Design of a nanobody against a DUF1496 domain-containing protein

The target is a DUF1496 domain-containing protein from Burkholderiales; the sequence used may be one domain of it.

Target sequence: MPEGPLQVGAPDPERETSPILDEDEMEDIEPAGPGGSCQFNGVVFRLGDYVLSGSELLRCETPGVWVREGELRTDRLGRS

Starting nanobody, the first template: EVQLQASGGGLVQAGGSLRLSCAASGSIDADILWAWYRQSPGKERELVAKSLGESTHLADSVKGRFTISNDAAKNTVDLQMNSLKPEDTAVYYCNARLFYLRSGNWYYPDVWGQGTQVTVSS

Predicted structure:
Amino acid sequence: MPEGPLQVGAPDPERETSPILDEDEMEDIEPAGPGGSCQFNGVVFRLGDYVLSGSELLRCETPGVWVREGELRTDRLGRS
Amino acid sequence: EVQLQASGGGLVQAGGSLRLSCAASGSIDADILWAWYRQSPGKERELVAKSLGESTHLADSVKGRFTISNDAAKNTVDLQMNSLKPEDTAVYYCNARLFYLRSGNWYYPDVWGQGTQVTVSS
């Protein structure tokens, strides 16, 4: 599989998405995901995986928590 | 092949300041996730700071004392280290994860710089 971040779109409130935090907000966060994982819109990702939500890069840093890494400027689908 | 060149280390007294810089070679058409790591003898390498675009993060042990910044036009990252303590003594490494998009596929290699010694005397 490609190692690139998968574009996952915006969170869908009808599907499970692990909390998205800034790294500085990660106080007393306990792992919530089984087997060291994160979810986005019901899709399971592993620790260390990246996803794109729009142009925002997220990383599964701890089970059950996406951490905002920043924005990628080449975020648009298939532009080039 | 991108290469990283780090500079700015040295010997300083406790309470002093140093500024580390890391420059990536050539013209890079990629977003760069910058990081600084450090490693003291007998310990594992630890993350000190990271930066992507306008987003930054600093390890708890250096918050309030260190600042990370990047210059996208120059493809450089700096680590400003203030109020240095003997426990900050370490070899500091810069790292760049380069996010390339090719025909809809992402690919993001890691590049590491050579270590730069920082020594803080009491």

No binding experiment stands behind this account: the structures and the effects on affinity are all model predictions. Residues are numbered sequentially along each chain, not by an antibody scheme.

1. The Ala30 to Gln and Leu52 to Ile substitutions, made together, were predicted to reduce affinity for the target, so the template stayed as it was. In the template, Leu52, in the second CDR, packed against target Leu57, Glu69, Gly70 and Leu72, while Ala30, in the first CDR, only grazed target Arg73. The mutant's model did not settle into a reliable pose, so its new contacts are unknown. Ile is as nonpolar as Leu and of similar size, so side-chain shape may matter at position 52, although Gln30 could equally be responsible.

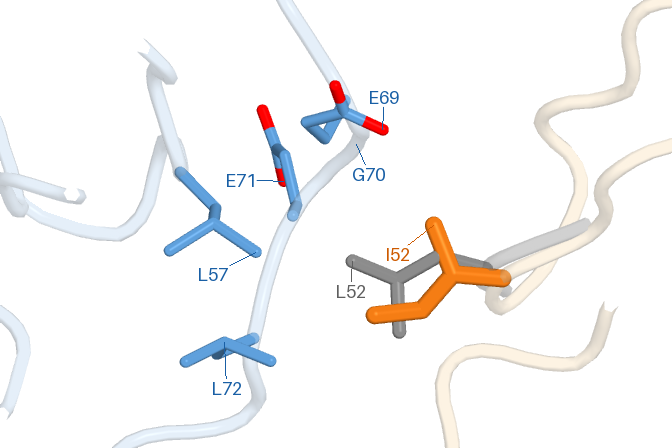
Close-up of Leu52 to Ile, with the old side chain in gray, the new one in orange and target residues Leu57, Glu69, Gly70, Glu71 and Leu72 in blue. Throughout, dashed lines are the polar contacts of just the one model drawn; the text goes by what most predictions agree on, which may be fewer bonds.

2. The binder carrying Asp31 to His, Lys50 to Met and Tyr108 to His was predicted to grip the target far less tightly, and the template was kept. Lys50, in the second CDR, had formed salt bridges with target Glu23 and Glu69. Asp31 had paired with target Arg73 and packed on Leu72, and Tyr108, in the third CDR, had lain against target Glu3, Gly4, Pro5 and Tyr50. No dependable pose emerged for the mutant. A likely contributor is Met50, which has no charge to offer the two glutamates.

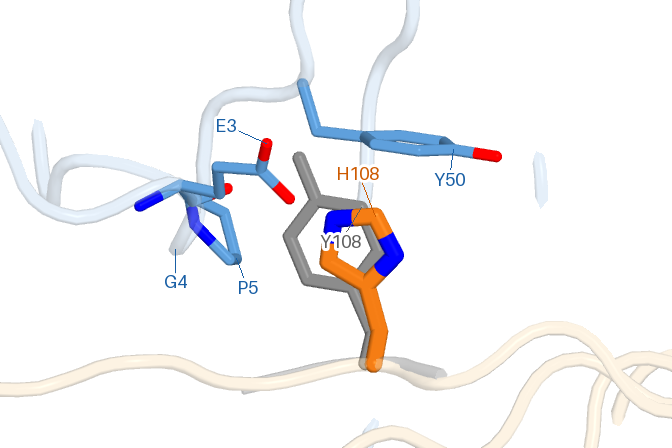
Close-up of Tyr108 to His, with the mutant laid onto the earlier design's pose, beside target Glu3, Gly4, Pro5 and Tyr50.

3. Once Ile28 to Asp, Asp31 to Ile and Leu52 to Met were made, the interaction with the target was predicted to be severely undermined; the template did not change. Ile28 had no lasting contact with the target, but Asp31 had a salt bridge with target Arg73 and a side-chain hydrogen bond to that residue's backbone. Leu52 again supplied nonpolar packing. The mutant's placement was too uncertain to read. Ile31 has neither a charge nor a polar group, so it could replace neither of Asp31's polar interactions, which may explain part of the loss.

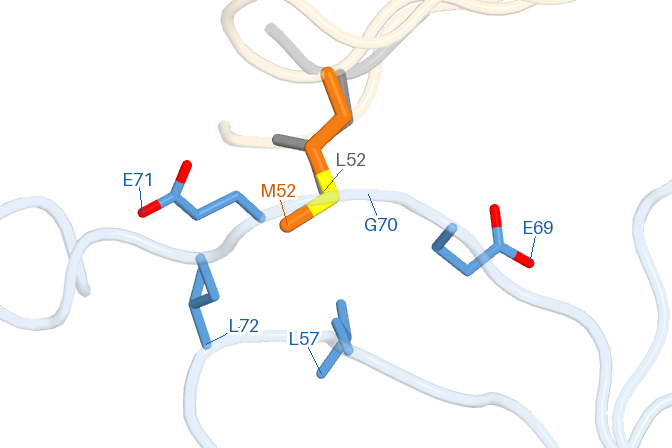
Close-up of Leu52 to Met, with target Leu57, Glu69, Gly70, Glu71 and Leu72.

4. The Asp31 to Asn, Asn105 to Leu and Tyr107 to Asn substitutions were together predicted to enhance affinity for the target, and all three were carried into a new template. Asn31 gave up the salt bridge with target Arg73, but its side chain hydrogen-bonded to the backbone of both Arg73 and Arg76 while still packing on Leu72. In the third CDR, Leu105 just reached target Pro2 and Asn107 made no steady contact. The backbones of binder Ile28 and Ala72 also gained hydrogen bonds to target Arg76. A neutral, polar amide may suit this stretch of exposed backbone, though the three mutations were not separated.

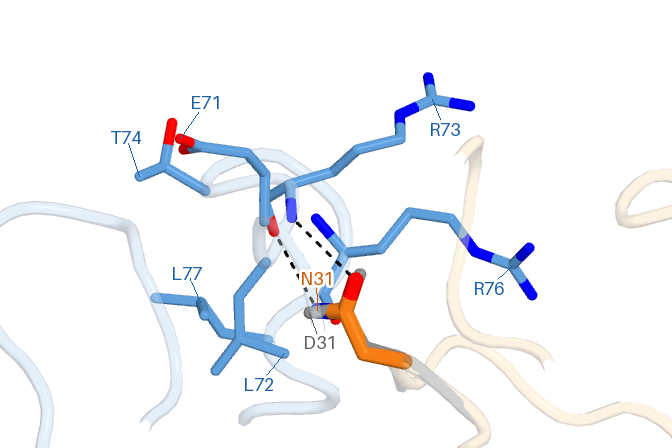
Close-up of Asp31 to Asn, with target Glu71, Leu72, Arg73, Thr74, Arg76 and Leu77.

5. The binder with Asp29 to Ser and His57 to Lys was predicted to grip the target less tightly, and the template was retained. In the first CDR, Asp29 had formed a salt bridge with target Arg76 and a backbone hydrogen bond with Gly78; Ser29 merely skimmed Arg76, Leu77 and Gly78. In the second CDR, Lys57 still packed on target Glu23 but lost the hydrogen bond that His57 had made to Asp24. The simplest inference is that uncharged Ser could not replace the salt bridge with Arg76.

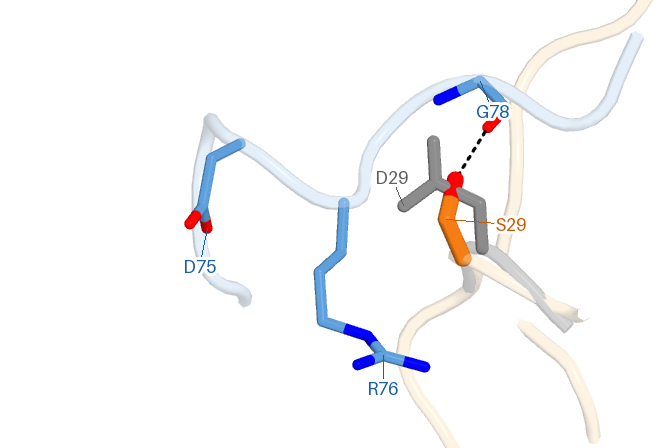
Close-up of Asp29 to Ser, with target Asp75, Arg76 and Gly78.

6. Once Lys50 to His, Arg97 to Tyr and Phe99 to Val were introduced, the interaction with the target was predicted to be badly undermined, and the template stood. The template's Lys50 bridged target Glu23 and Glu69. In the third CDR, Arg97 hydrogen-bonded to and packed on target Tyr50, and Phe99 packed on Pro5, Tyr50 and Leu57. The mutant could not be placed with confidence. Val is smaller than Phe and lacks an aromatic ring, so it probably fills the nonpolar site less well, but the other two changes may have cost as much.

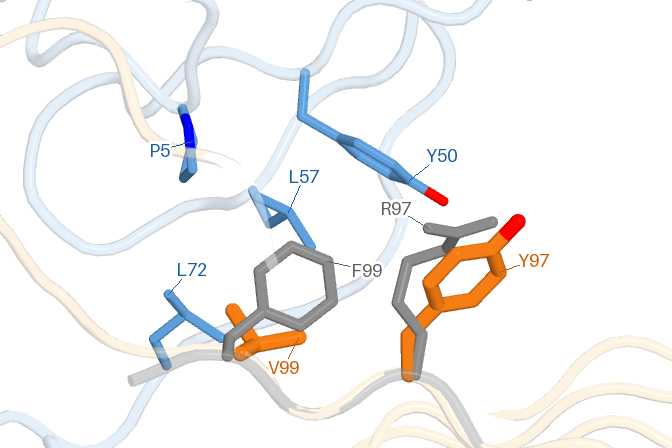
Close-up of Phe99 to Val and Arg97 to Tyr, with the mutant laid onto the earlier design's pose, beside target Pro5, Tyr50, Leu57 and Leu72.

7. The Ala30 to Ser, Leu33 to Lys and Leu58 to Phe substitutions were predicted to reduce affinity for the target, leaving the template in place. Leu33, in the first CDR, had lightly touched target Tyr50 and Glu69. Lys33 gained a salt bridge with Glu69 but also came close to positively charged Arg59 of the target. Ser30 kept the backbone hydrogen bond to target Arg76, while Phe58 lost Leu58's slight contact with Asp24. Repulsion from Arg59 may have outweighed the new salt bridge.

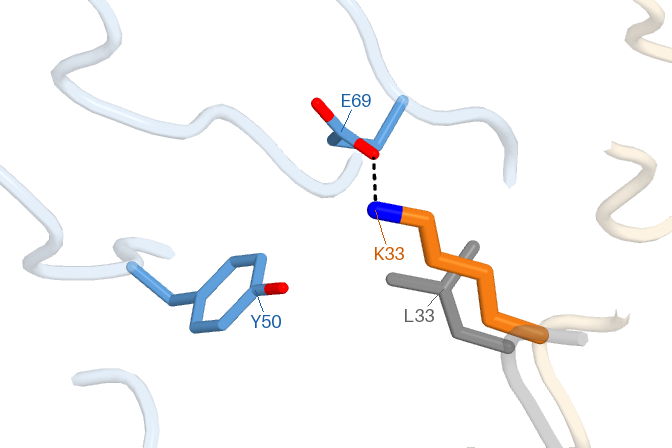
Close-up of Leu33 to Lys, with target Tyr50 and Glu69.

8. The binder bearing Phe99 to Pro and Tyr100 to Trp was predicted to grip the target far less tightly, so neither mutation was kept. Both residues lie in the third CDR. Phe99 had packed on target Pro5, Tyr50 and Leu57, and Tyr100 on target Gly78. The model gave no trustworthy arrangement for the replacements. Pro99 lacks the aromatic ring that had covered this nonpolar site, which is a plausible reason for the drop; the effect of Trp100 cannot be told apart from it.

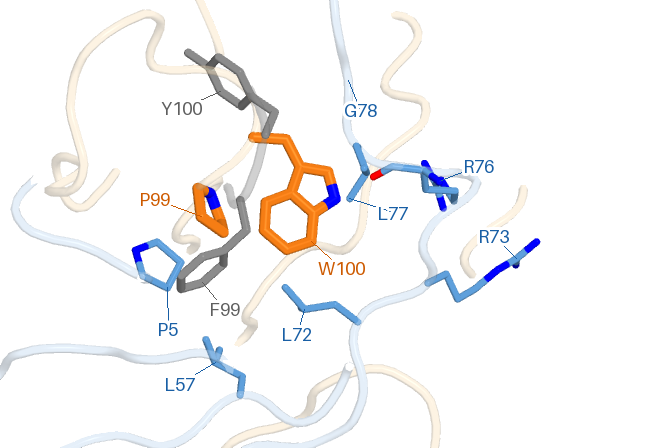
Close-up of Tyr100 to Trp and Phe99 to Pro, with the mutant laid onto the earlier design's pose, beside target Pro5, Leu57, Leu72, Arg73, Arg76, Leu77 and Gly78.

9. Once Tyr108 to Asn and Pro109 to Asp were made, the interaction with the target was predicted to be greatly strengthened, and both mutations entered the template. Tyr108 had packed on target Gly4, Pro5 and Tyr50; Asn108 instead used its side chain to hydrogen-bond to the backbone of Glu3 and Gly4. Asp109 lightly touched target Pro2, and neighboring Asn107 gained a backbone hydrogen bond with Gly4. Some hydrogen bonds from Ile28, Asn31 and Leu101 were lost. A small polar side chain may suit the target's exposed N-terminal backbone better than a bulky ring.

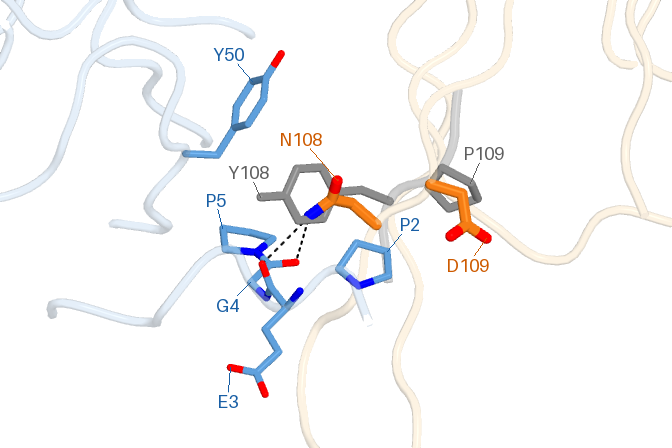
Close-up of Tyr108 to Asn and Pro109 to Asp, with target Pro2, Glu3, Gly4, Pro5 and Tyr50.

10. The Asp29 to Ser, Gly53 to Asn and Tyr100 to Phe substitutions were predicted to enhance affinity for the target, and the template took up all three. Here Asp29 had only packed on target Leu77, with no salt bridge to lose. Ser29 formed backbone hydrogen bonds with Leu77 and Gly78, plus one from its side chain to the backbone of Gly78. Asn53, in the second CDR, hydrogen-bonded through its side chain to the backbone of target Glu71 and packed on Arg73. Phe100 packed on target Met1, Gly78 and Arg79, where Tyr100 had scarcely met Leu77. Small polar groups facing exposed backbone may again have helped, but the gain belongs to the set.

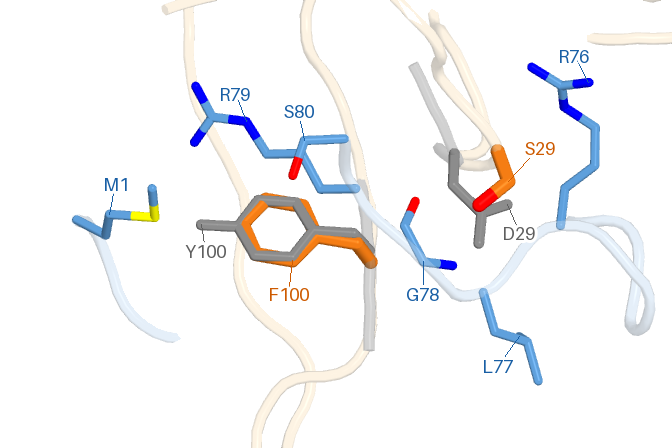
Close-up of Asp29 to Ser and Tyr100 to Phe, with target Met1, Arg76, Leu77, Gly78, Arg79 and Ser80.

11. The binder with Leu33 to Trp, Asn53 to Val and Phe99 to Trp was predicted to grip the target far less tightly, and the template was unchanged. Leu33 had packed on target Tyr50 and Glu69, Phe99 on Pro5, Tyr50 and Leu57, and Asn53 had held the backbone of Glu71. The mutant's pose was unresolved. Trp is larger than either Leu or Phe, so crowding is possible at both sites, although losing the polar side chain at position 53 could also have contributed.

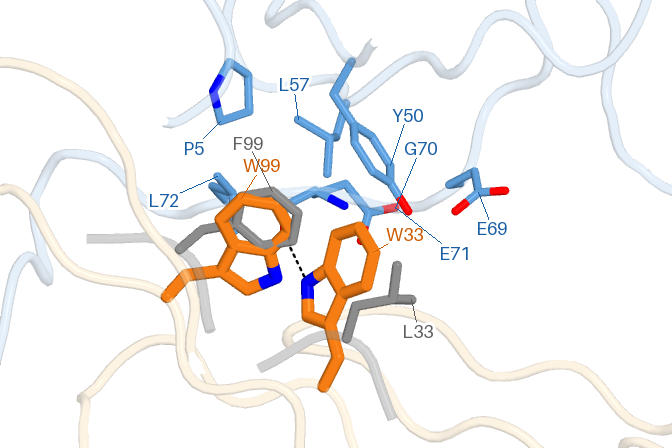
Close-up of Phe99 to Trp and Leu33 to Trp, with target Pro5, Tyr50, Leu57, Glu69, Gly70, Glu71 and Leu72.

12. Once Lys50 to Arg, Arg97 to Asn and Leu101 to Thr were made, the interaction with the target was predicted to be heavily undermined; the template was kept. Arg50 preserved the salt bridges with target Glu23 and Glu69 and added one with Glu61, but it also approached Arg59. Asn97 still packed on target Tyr50 but lost the hydrogen bond. Thr101 exchanged packing on target Leu77 for a side-chain hydrogen bond to its backbone. Repulsion between Arg50 and Arg59 may be part of the cost, which the contacts do not fully explain.

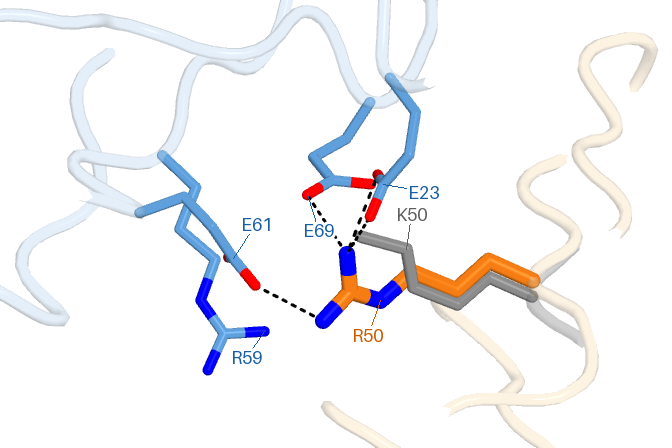
Close-up of Lys50 to Arg, with target Glu23, Arg59, Glu61 and Glu69.

13. The Leu52 to Ala, Phe99 to Tyr and Arg102 to Glu substitutions were predicted to reduce affinity for the target sharply, so none was adopted. Leu52 and Phe99 had both packed on target Leu57, among other residues. Arg102, in the third CDR, had packed on target Met1 while lying near the like charge of Arg79. No firm pose was obtained, so it is unknown whether Glu102 ever paired with Arg79. Ala is much smaller than Leu and probably leaves part of the nonpolar surface uncovered.

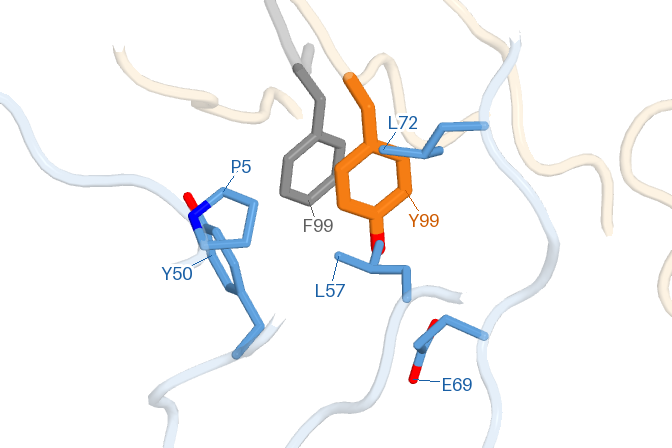
Close-up of Phe99 to Tyr, with target Pro5, Tyr50, Leu57, Glu69 and Leu72.

14. The binder carrying Asn31 to Ser, Asn53 to His and Leu101 to Lys was predicted to grip the target far less tightly, and the template remained. Asn31 had packed on target Leu72 and Arg73 and hydrogen-bonded to the backbone of Arg73 and Arg76. Asn53 had bonded to the backbone of Glu71, and Leu101 had packed on Leu77. The mutant's binding position stayed unclear. Ser is polar but shorter than Asn, so it may not have sustained all of Asn31's contacts; the other two changes confound this reading.

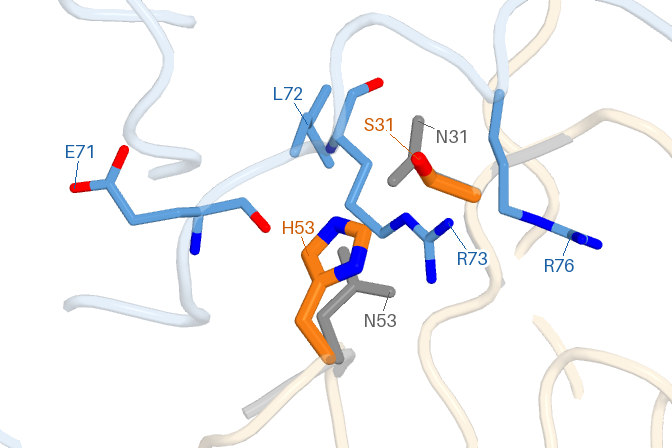
Close-up of Asn31 to Ser and Asn53 to His, with the mutant laid onto the earlier design's pose, beside target Glu71, Leu72, Arg73 and Arg76.

15. Once Phe99 to Tyr and Leu101 to Arg were made, the interaction with the target was predicted to be strongly undermined, and the template was not replaced. Phe99 had packed on target Pro5, Tyr50 and Leu57; Leu101 had packed on Leu77 and shared a backbone hydrogen bond with it. The model offered no pose firm enough to show what Tyr99 or Arg101 did. Arg101 puts a charge where a nonpolar side chain had met a leucine, a probable but unisolated source of the loss.

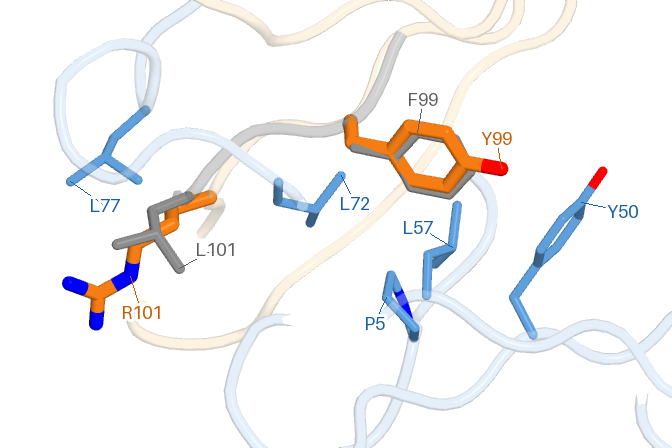
Close-up of Phe99 to Tyr and Leu101 to Arg, with the mutant laid onto the earlier design's pose, beside target Pro5, Tyr50, Leu57, Leu72 and Leu77.

16. The Asn31 to Tyr, Arg97 to Asp and Leu101 to Met substitutions were predicted to reduce affinity for the target greatly, and the template was left alone. Tyr31 packed on target Leu72, Arg73 and Leu77 but lost the hydrogen bonds to Arg76. Asp97 kept both the hydrogen bond and the packing on target Tyr50, so the listed contacts show no harm there. Met101 only brushed Thr74 and Leu77, and backbone hydrogen bonds from Ile28 and Ser29 vanished. The bulk of Tyr31 may have disturbed this hydrogen-bonded edge.

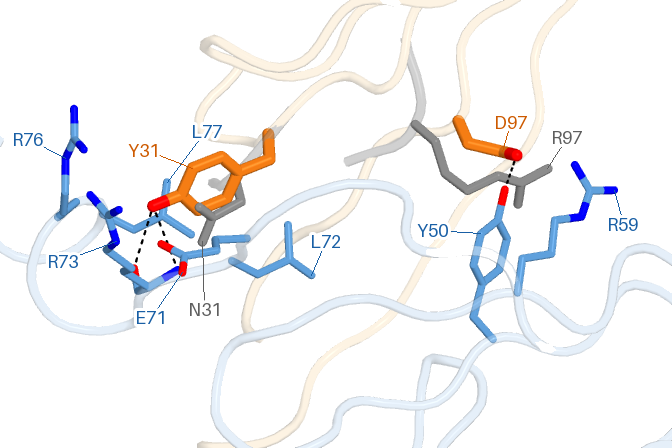
Close-up of Asn31 to Tyr and Arg97 to Asp, with target Tyr50, Arg59, Glu71, Leu72, Arg73, Arg76 and Leu77.

17. The binder with Ala30 to Ser, Leu52 to Ile and Asn53 to Gly was predicted to grip the target less tightly, and the template was retained. Ser30 kept its backbone hydrogen bonds to target Arg76 and Gly78 and added one from its side chain to the backbone of Gly78. Ile52, however, packed only on Gly70, and Gly53 made no steady contact. With no side chain, Gly53 could not replace Asn53's bond to the backbone of Glu71, which probably accounts for some of the loss alongside the poorer packing of Ile52.

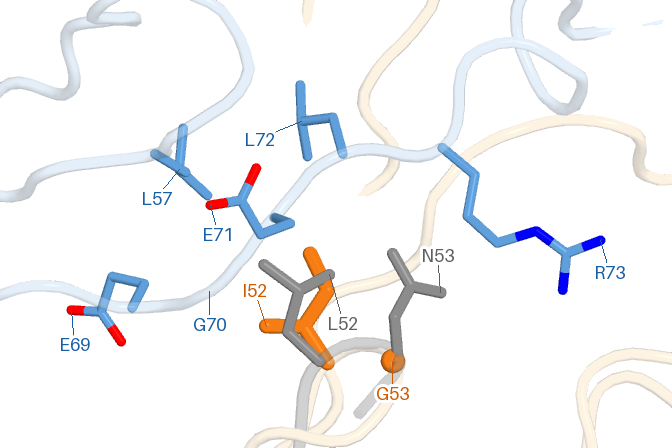
Close-up of Leu52 to Ile and Asn53 to Gly, with target Leu57, Glu69, Gly70, Glu71, Leu72 and Arg73.

18. Once Ser27 to Phe and Lys50 to Leu were made, the interaction with the target was predicted to be profoundly undermined, so the template carried neither. Ser27, in the first CDR, had barely reached target Ser80, whereas Lys50 held its salt bridges with Glu23 and Glu69. The mutant had no pose that could be relied on. Leu50 cannot form salt bridges, the likeliest reason for the loss, though Phe27 was not tested apart from it.

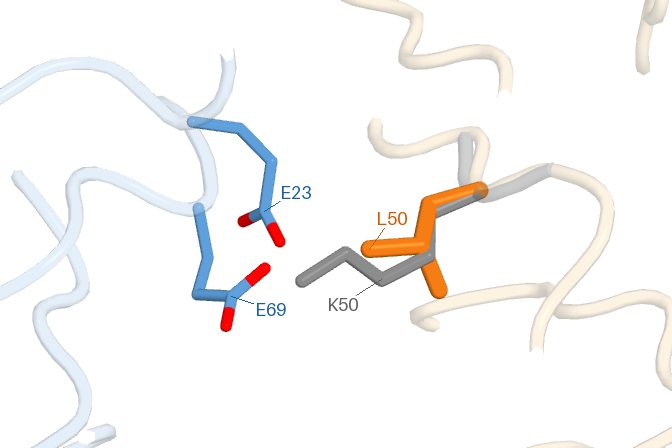
Close-up of Lys50 to Leu, with the mutant laid onto the earlier design's pose, beside target Glu23 and Glu69.

The best design overall was the template established by mutant 10, predicted to bind far better than the starting nanobody: EVQLQASGGGLVQAGGSLRLSCAASGSISANILWAWYRQSPGKERELVAKSLNESTHLADSVKGRFTISNDAAKNTVDLQMNSLKPEDTAVYYCNARLFFLRSGLWNNDDVWGQGTQVTVSS

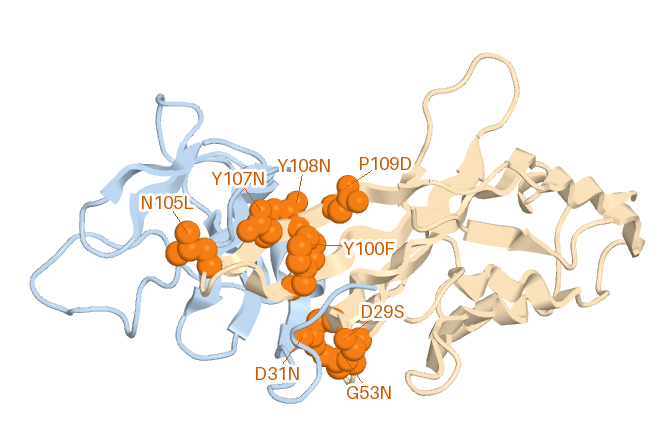
The whole final complex, with the target in pale blue, the binder in pale orange and the side chains that differ from the start shown as orange spheres.

What this target wants from a binder

No mutation was tested alone, so these lessons are what the predictions favor, not isolated effects. They favor a nonpolar center built from Leu52 and Phe99, facing target Pro5, Tyr50, Leu57 and Leu72. Every replacement at either position, whether smaller, larger or more polar, came in a mutant predicted to be weaker. Leu33 and Leu101 also look best left nonpolar.

Beside that center, Lys50 answers target Glu23 and Glu69. Neutral replacements would forfeit the salt bridges, and even Arg came in a much weaker mutant. Extra positive charge near target Arg59 is best avoided. Arg97 is worth keeping against Tyr50, although the contacts do not fully explain why.

Around the edges, the predictions favor short polar side chains that can hydrogen-bond to exposed target backbone: Ser29 near Gly78, Asn31 at Arg73 and Arg76, Asn53 at Glu71 and Asn108 near the N-terminus. Context matters, since Ser29 accompanied a loss when it replaced a salt bridge and a gain when there was none to lose. Phe100 adds nonpolar cover over Met1, Gly78 and Arg79. Bulky or nonpolar replacements at positions 31 and 53 are best avoided.